# Side chains at the interface of a minibinder and a PrcB C-terminal domain protein

The surface this binder covers is formed by helices and neighbouring loops, with hydrophobic side chains set among charged ones. It belongs to the PrcB C-terminal domain-containing protein of Tumebacillus avium. The 66-residue minibinder meets it mainly with helix 3, helped by helix 1 and a loop. All structures and binding outcomes here come from computation, not the lab.

Target sequence: MFGDSRGMKVVRRKRFLIVVFLLCATTVSGCSNQGEQVPFEILLNGVDRAVWFQDTADPGALYVPLASKEDLASYVTGIEERQKETPFPPAELKQIEFDQEVGVYLTQGHKGFQEYWVEVERIEKQGQQVSVLANVTQPKGAAADMSSYRVTLLKLKKSDLPHGNVKFVFYDQDGKVLAEKSVTL

Starting binder: MTAEQRYHRSTKELVARLRAAGEEPGGETARRLLNRPVEEYSDSEFVDFLELRAEARRQARELAAQ

This is the structural model for those sequences.
């Protein structure tokens, strides 16, 4: 069906999302692997309290899968090389068991006095690709009373994902590719 | 050498330098983690180790700015 999903979010951001999500999961889940939805659990959607605005350089946007301790180390290395900052990792990463699970980490980085965040609308798999479809909030002009480094952290079960070399592609609400990264599952 | 092995070695060196300067990054957690090979860390222990590294690097920057 139509790829532009912004109109679907008329809901006041509460109970309706849960009902719609459940109905989609139960009715469409045939044995087909074409554009199949992937269930996920939200571990963090908020401010990473280890990073405080105004006193730290912006580590920048980051959209990555985390499938191993090596992936975690590479994530930290990338920040340390780009920004010379070393933010604390979110404690919620401890809820991921990499033998059986994959983390998905999304941030727009440290934004001045304006609030930014990323919501994941859905995750789909097809062949050896996993597509993370996000809604990226843009500032509305008014100065925020505070600024933050906002993070979305999810986990997925490896049993719900393709095996082998898997390409994660992150999209915004307009279908633009934000990032892509492959991991071995 | 893996990325986690590089991190382990560089963090051990950094903590040793900070301790010689009178700092104590990570405290007892640092002592417990750094005395074990990184290959033996659980996933949760590895996250604790990354927190230790972040604190050690912050302390080193503060010390160098003095």
């Amino acid at each position: 069906m139509f790829g532009d999903s912004r109109g679907m979010k008329v809901v006041r951001r509460k109970r309706f999302l849960i009902v719609v999500f459940l109905l989609c999961a139960t009715t469409v889940s045939g044995c087909s692997n074409q554009g199949e939805q992937v269930p996920f659990e939200i571990l963090l959607n908020g401010v990473d309290r280890a990073v405080w605005f105004q006193d730290t350089a912006d580590p920048g946007a980051l959209y990555v899968p985390l499938a191993s301790k090596e992936d975690l180390a590479s994530y930290v290395t990338g920040i340390e090389e780009r920004q010379k900052e070393t933010p604390f990792p979110p404690a919620e990463l401890k809820q991921i068991e990499f033998d059986q699970e994959v983390g998905v980490y999304l941030t727009q980085g440290h934004k001045g006095f304006q609030e930014y965040w990323v919501e994941v609308e859905r995750i789909e798999k097809q062949g050896q690709q996993v597509s993370v479809l996000a809604n990226v909030t843009q500032p509305k002009g008014a100065a925020a009373d505070m600024s933050s480094y906002r993070v979305t952290l999810l986990k997925l079960k490896k049993s719900d994902l393709p095996h082998g070399n898997v390409k994660f592609v992150f999209y915004d609400q307009d279908g633009k590719v934000l990032a892509e990264k492959s991991v071995t599952l | 050498m893996t990325a986690e092995q590089r991190y382990h070695r560089s963090t051990k060196e950094l903590v040793a330098r900070l301790r010689a300067a009178g700092e104590e990054p990570g405290g007892e957690t640092a002592r417990r983690l750094l005395n074990r090979p990184v290959e033996e860390y659980s996933d949760s222990e590895f996250v604790d180790f990354l927190e230790l590294r972040a604190e050690a690097r912050r302390q080193a920057r503060e010390l160098a700015a003095q």

Each step changes the binder and compares the result with the parent sequence, the best design up to that point.

## The loop and the middle of helix 3

Step 1. The likely effect of E39R is that binding gets neither stronger nor weaker. This loop residue only grazes the target's K69, whether as glutamate or arginine, which may be why reversing its charge matters so little. The parent sequence stays.

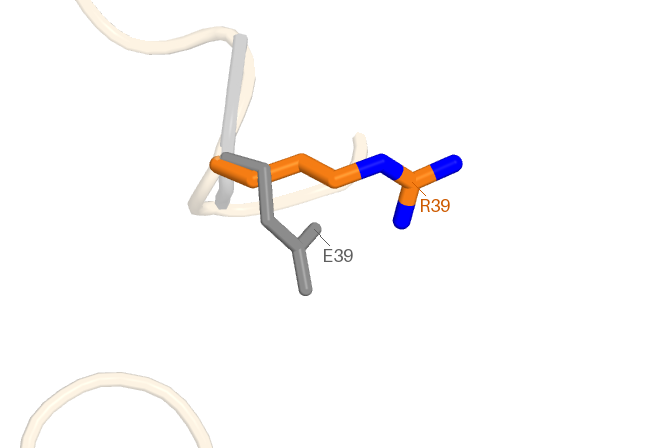
Close-up of E39R, with the old side chain gray and the new one orange; target residues are blue in these views, but none is near enough to be drawn here. Only one of the repeated predictions is pictured each time, with dashes for its possible hydrogen bonds; only those that persist from model to model count as bonds in the text.

Step 2. As for F46Y+L50V+R53A, the binder is predicted to end up binding far worse, and the changes are dropped. In the parent sequence, F46 rests on target K69 and L72, L50 lies against target L72, V76 and P89, and R53 forms a salt bridge with target E80. The variant cannot be placed reliably, so its contacts are unknown. An added hydroxyl, a shorter hydrophobic side chain and a lost charge could each contribute.

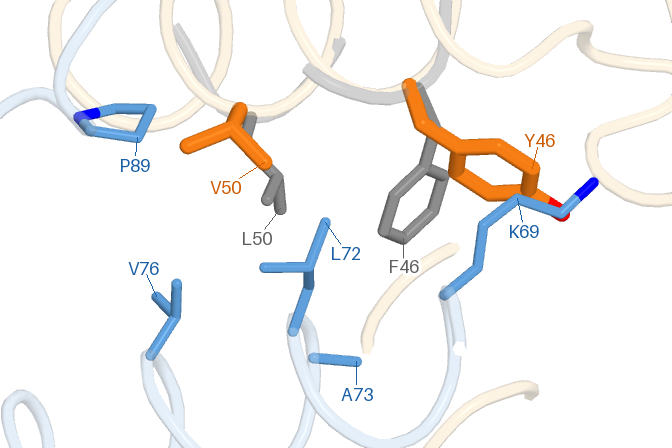
L50V and F46Y laid onto the earlier design's pose, with target K69, L72, A73, V76 and P89.

Step 3. Modeling suggests that, with L50V alone, the binder loses much of its affinity for the target. Again no dependable pose emerges. Valine is a carbon shorter than leucine and less suited to a helix, so it plausibly fails to fill the space among target L72, V76 and P89. This rejected change could suffice to explain step 2, though that does not clear the other two.

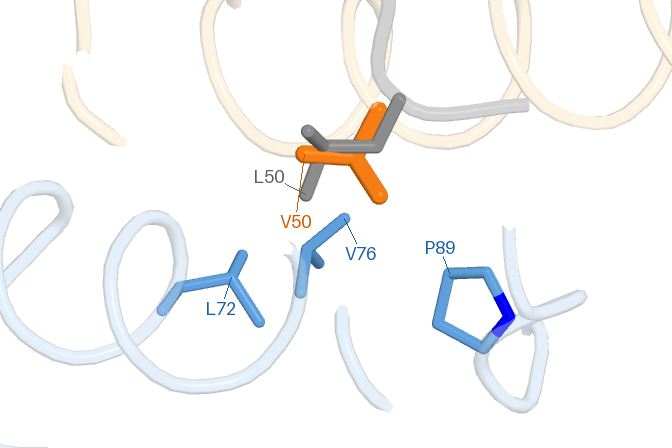
L50V beside target L72, V76 and P89.

## Helix 3 against the target's loop

Step 4. With A54I+E55R+R57K in place, the target is predicted to be engaged better than by the parent sequence. I54 keeps alanine's contacts with target T86 and F88 and also reaches P89. R55 lies against target F88, which the glutamate only brushed. K57 retains the salt bridge to target E80 but gives up arginine's packing there and its contacts with target T86.

Nearby, the binder's R58 gains a salt bridge to target D55, a hydrogen bond to the target's T86 backbone and contact with F88, while binder L50 and E51 lose touch with P89. Fuller coverage of the target's loop may explain the gain, but no single change can be credited. All three are carried forward.

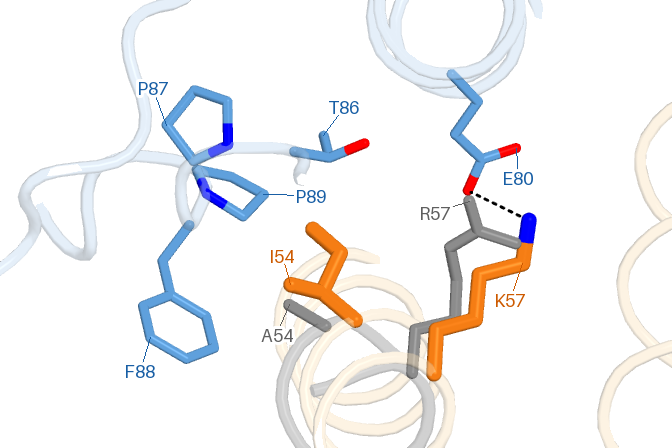
A54I and R57K with target E80, T86, P87, F88 and P89.

## Helix 1 and helix 3 along the target's helices

Step 5. For Y7R+F46E+V47L, the prediction is a binder that holds the target far more loosely, with no trustworthy pose. In the parent sequence, Y7 on helix 1 covers target V76 and T77 and hydrogen-bonds to T77 and E80. F46 sits on target K69, L72 and A73, and V47 on target L93 and K94. Putting charges into two largely nonpolar contacts is probably costly, although the larger leucine may also fit poorly. None of the changes is kept.

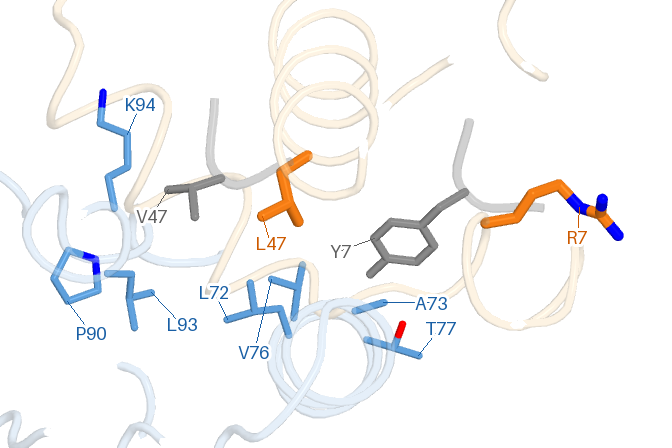
Y7R and V47L laid onto the earlier design's pose, with target L72, A73, V76, T77, L93 and K94.

Step 6. As long as E4A+K57R is included, the binder is expected to track the parent sequence closely. Position 4 on helix 1 makes only glancing contacts, with target K69 and E70 before and E70 and A73 after, while the backbone of binder A3 gains a hydrogen bond to E70. R57 keeps the salt bridge to target E80 and adds packing against it. Either positive side chain seems workable at 57, but the pair brings no clear gain and is set aside.

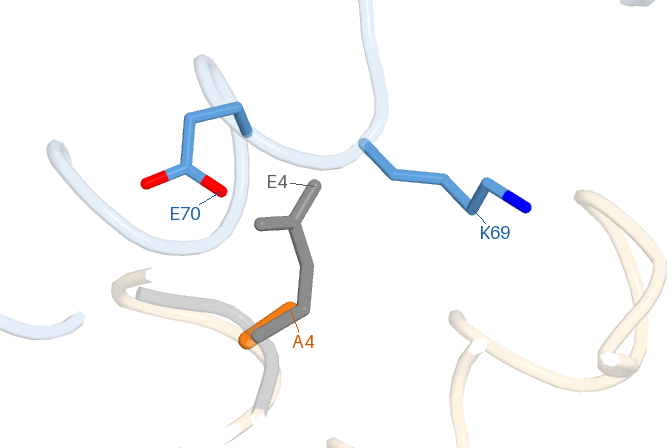
E4A near target K69 and E70.

Step 7. The likely effect of S44M+K57N is that binding gets much weaker. M44 leans on target K94, as serine did. N57 exchanges the salt bridge to target E80 for a hydrogen bond. Elsewhere, binder R61 loses its packing on target E85 and binder A3 gains contact with target E70. The lost charge pair is a reasonable suspect, though the methionine is not tested separately. The parent sequence stays.

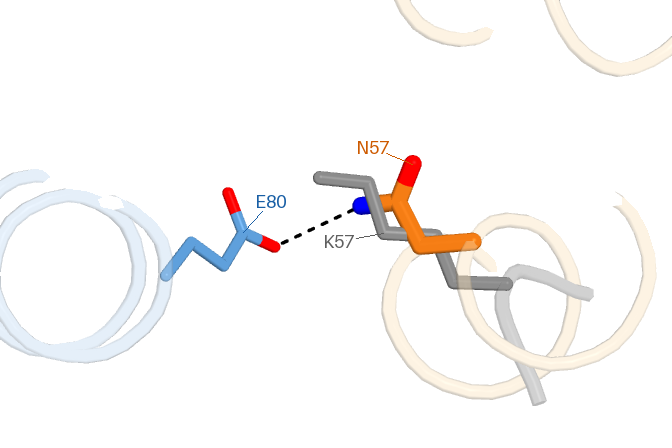
K57N opposite target E80.

## The edges of the site and the target's E80

Step 8. As for Y41E+R55F, the binder ends up binding far worse in the prediction, and has no credible pose. In the parent sequence, loop residue Y41 hydrogen-bonds to target K69 through its backbone, and R55 rests on target F88. Glutamate could in principle keep that backbone bond, and phenylalanine could pack on F88, so the contacts do not explain the loss. Both changes are discarded.

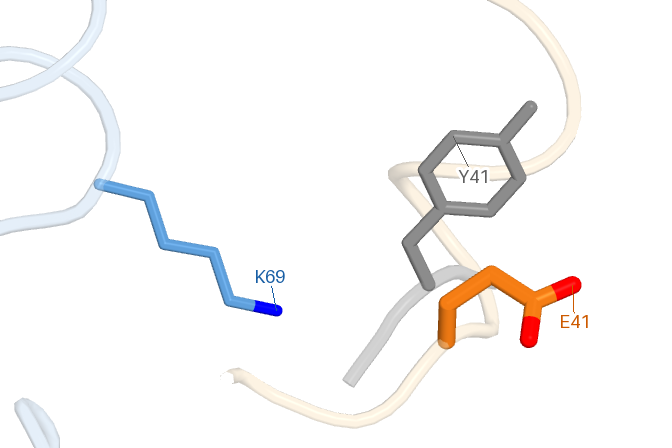
Y41E beside target K69.

Step 9. Modeling suggests that K57E costs the binder much of its affinity, leaving it without a reliable pose. This single change puts a negative charge where lysine paired with target E80, so attraction presumably turns into repulsion. Together with the arginine and asparagine variants, it argues for a positive charge at 57. Lysine stays.

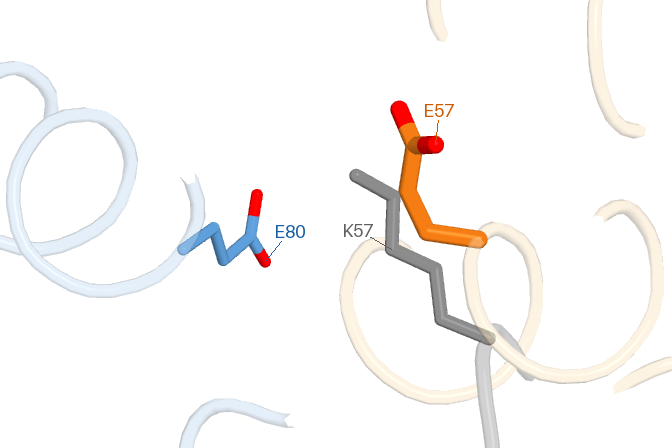
K57E opposite target E80.

## The hydrophobic centre and helix 1

Step 10. With E4A+L50F in place, the target is predicted to be engaged far worse than by the parent sequence. Where leucine touched target L72 and V76, F50 touches Y75, V76 and P89. The backbones of binder A3 and A4 bond to target E70, and binder E51 regains target P89. However, binder Y7 loses its hydrogen bonds to target T77, and binder S44 leaves target K94.

Since E4A was tolerated alongside K57R, the bulky ring is the likelier cause, perhaps by shifting the binder on the surface. With valine also disfavored, position 50 appears sensitive to size and shape. The pair is rejected.

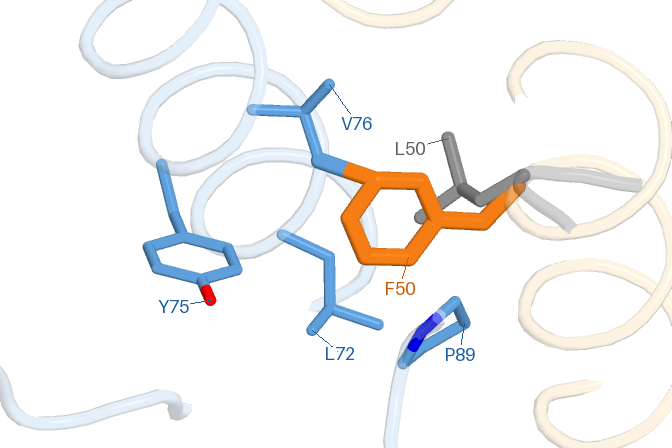
L50F among target L72, Y75, V76 and P89.

Step 11. For T2S+Y7L, the prediction is a binder that holds the target more tightly. Neither threonine nor serine at position 2 makes a lasting contact. L7 gives up tyrosine's hydrogen bonds to target T77 and E80, and lies on target A73 and T77 instead of V76 and T77. A compact nonpolar side chain may settle more easily against this helix, and hydrogen bonds that compete with water can be worth little. The two changes are not separated, and both enter the parent sequence.

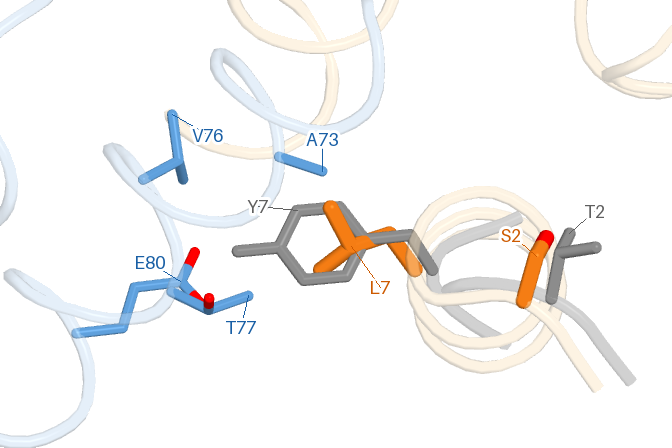
Y7L and T2S with target A73, V76, T77 and E80.

## Charges on helix 3 and helix 1

Step 12. As long as E51Q+R53Q is included, the binder is expected to fall far short of the parent sequence. Q51 keeps the contact with target F88 and adds a hydrogen bond to the target's P89 backbone. Q53 reduces the salt bridge with target E80 to a hydrogen bond. Helix 1 also shifts: L7 moves from target T77 to V76, and E4 loses contacts while lying near the like-charged target E70. As in step 7, a neutral amide seems a poor substitute for a positive charge facing E80, though Q51 may share the blame. Neither is kept.

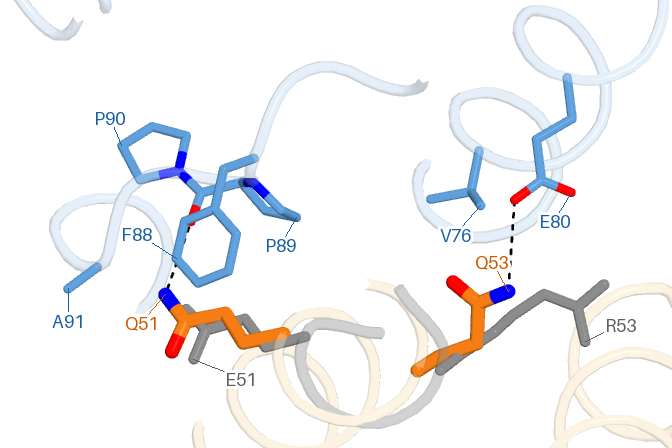
E51Q and R53Q with target V76, E80, F88 and P89.

Step 13. The likely effect of E4A on its own is that binding gets stronger. In the parent sequence, E4 presses on target K69 and E70 and hydrogen-bonds to the E70 backbone. With alanine, the backbones of binder residues 3 and 4 both bond to target E70, and A3 touches target A73. L7 trades target T77 for V76, and I54 loses target P89.

Removing an acid beside target E70 may let the start of helix 1 nestle in. The benefit seems to depend on context, since step 6 showed none with tyrosine at 7 and arginine at 57. E4A is carried forward.

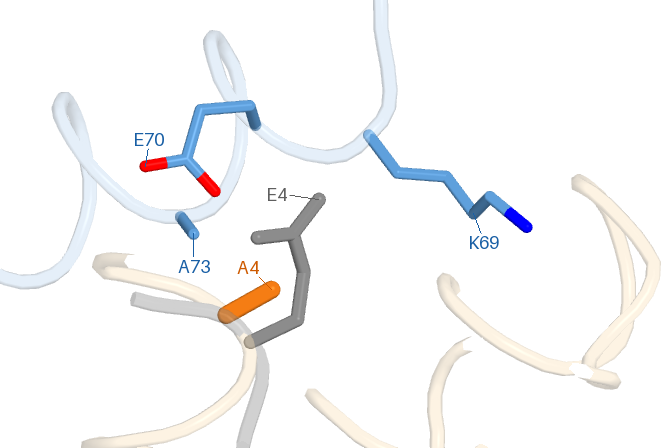
E4A with target K69, E70 and A73.

## Contacts across both binder helices

Step 14. As for L7Y+F46Y+K57Y, the binder is predicted to end up binding far worse, and cannot be positioned with confidence. The tyrosines replace L7 on target A73 and V76, F46 on target K69, L72 and A73, and K57 paired with target E80. This reverses part of step 11, adds a hydroxyl to a packed ring and removes a positive charge. Any of these could hurt, and all are dropped.

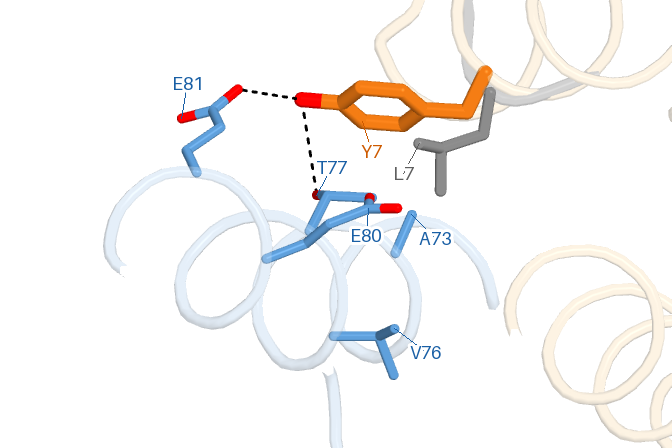
L7Y with target A73, V76, T77, E80 and E81.

Step 15. Modeling suggests that, upon D43E+R53F+I54A, the binder loses a great deal of affinity. D43, early in helix 3, hydrogen-bonds to the target's F98 backbone. The longer E43 touches target K69 and F98, but loses that bond and approaches the like-charged target D99. F53 spreads over target V76, E80 and T86 without a salt bridge. A54 still touches target T86 and F88, but binder R58 loses its bond to the T86 backbone. The added packing apparently cannot repay the lost polar interactions, and the parent sequence stays.

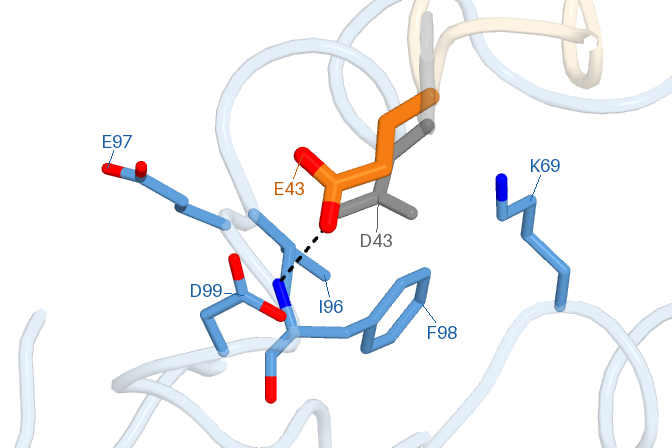
D43E with target K69, I96, E97, F98 and D99.

Step 16. With L7V+D48W in place, the target is predicted to be engaged far worse than by the parent sequence, and no convincing pose is found. Valine may be too short to span target A73 and V76 as L7 does, and tryptophan cannot make D48's salt bridge to target K94. Their shares of the loss are unknown, and neither is kept.

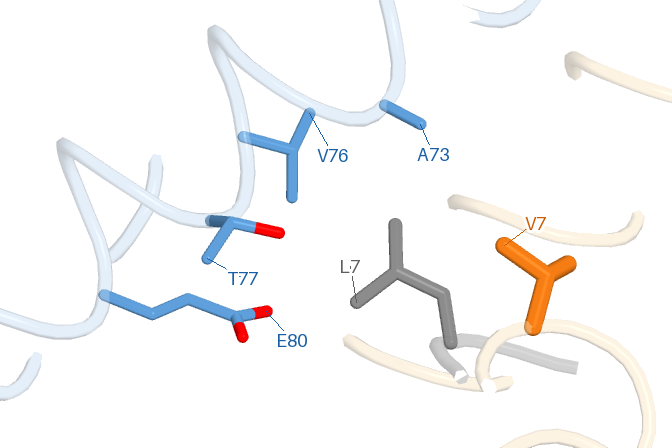
L7V laid onto the earlier design's pose, with target A73, V76, T77 and E80.

## The ends of helix 3

Step 17. For S2Q+D43F+R53M, the prediction is a binder that holds the target more loosely. Q2 makes a backbone hydrogen bond to target E70, which serine only skimmed. F43 exchanges the hydrogen bond to target F98 for broad packing on target K69, L72, L93 and F98. M53 hardly reaches target V76 and E80, and the salt bridge is gone.

The binder gains further backbone bonds to target K69 and E70, but E51, K57 and R58 each lose a contact around target E80, T86 and F88. This loss is milder than in the other steps that replace R53, perhaps because the new contacts partly compensate. The changes are rejected.

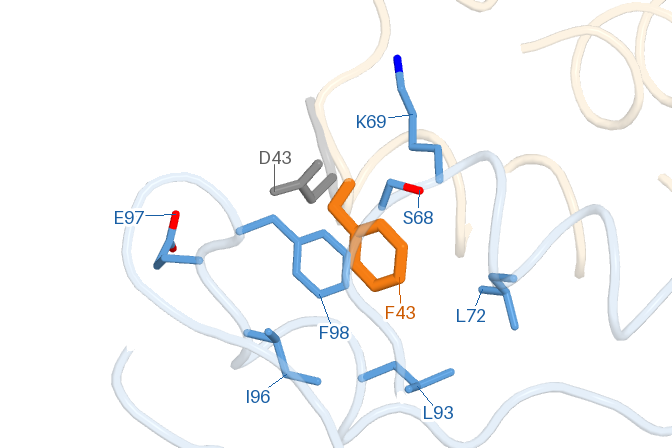
D43F with target K69, L72, L93, I96 and F98.

Step 18. As long as R61H is included, the binder is expected to stay about level with the parent sequence. Late in helix 3, R61 forms a salt bridge with target E85 and a hydrogen bond to the target's K84 backbone, whereas histidine simply rests against K84. These peripheral bonds are probably exposed to water and worth little. Arginine stays.

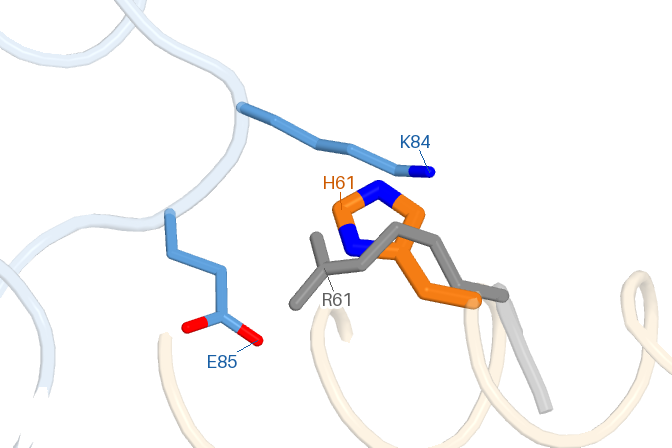
R61H with target K84 and E85.

## What this target wants from a binder

The best design is the one from step 13, carrying T2S+E4A+Y7L+A54I+E55R+R57K. It has a confidently modelled interface and is predicted to bind far better than the starting binder.

Final binder: MSAAQRLHRSTKELVARLRAAGEEPGGETARRLLNRPVEEYSDSEFVDFLELRIRAKRQARELAAQ

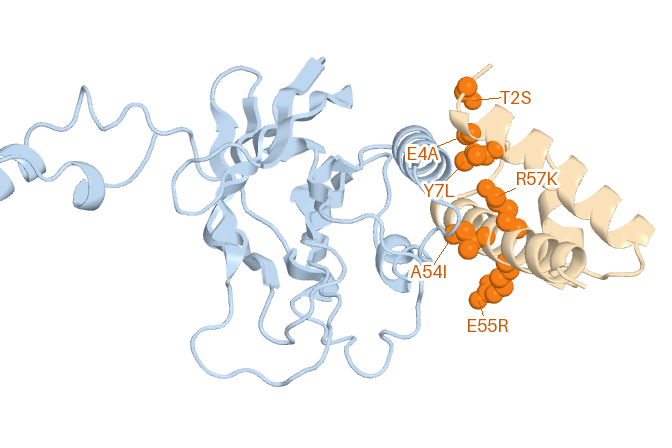
The whole final complex, with the target pale blue, the binder pale orange and the side chains that differ from the start as orange spheres.

The predictions favor a closely fitted hydrophobic centre. Binder L50 sits on target L72 and V76, flanked by F46 and V47. Leucine is preferred at 50, where valine alone is very costly and phenylalanine probably is too. On helix 1, the favored design has a small, neutral residue at 4 beside target E70 and leucine at 7 against target A73 and V76.

They also favor positive charges facing target E80: lysine or arginine at binder position 57, and arginine at 53. Every variant lacking either charge fares worse, although only K57E is tested alone. Further along, binder I54, R55 and R58 cover the target's loop around F88, an arrangement supported as a group. The binder's D43 and D48 are worth retaining for their bonds to target F98 and K94, on the weaker evidence of combined changes. Binder positions 39 and 61 tolerate the substitutions tried.

The predictions argue against placing an acid opposite target E80, resizing the side chain at the hydrophobic centre, or giving up the salt bridges to E80 for hydrogen bonds or extra bulk.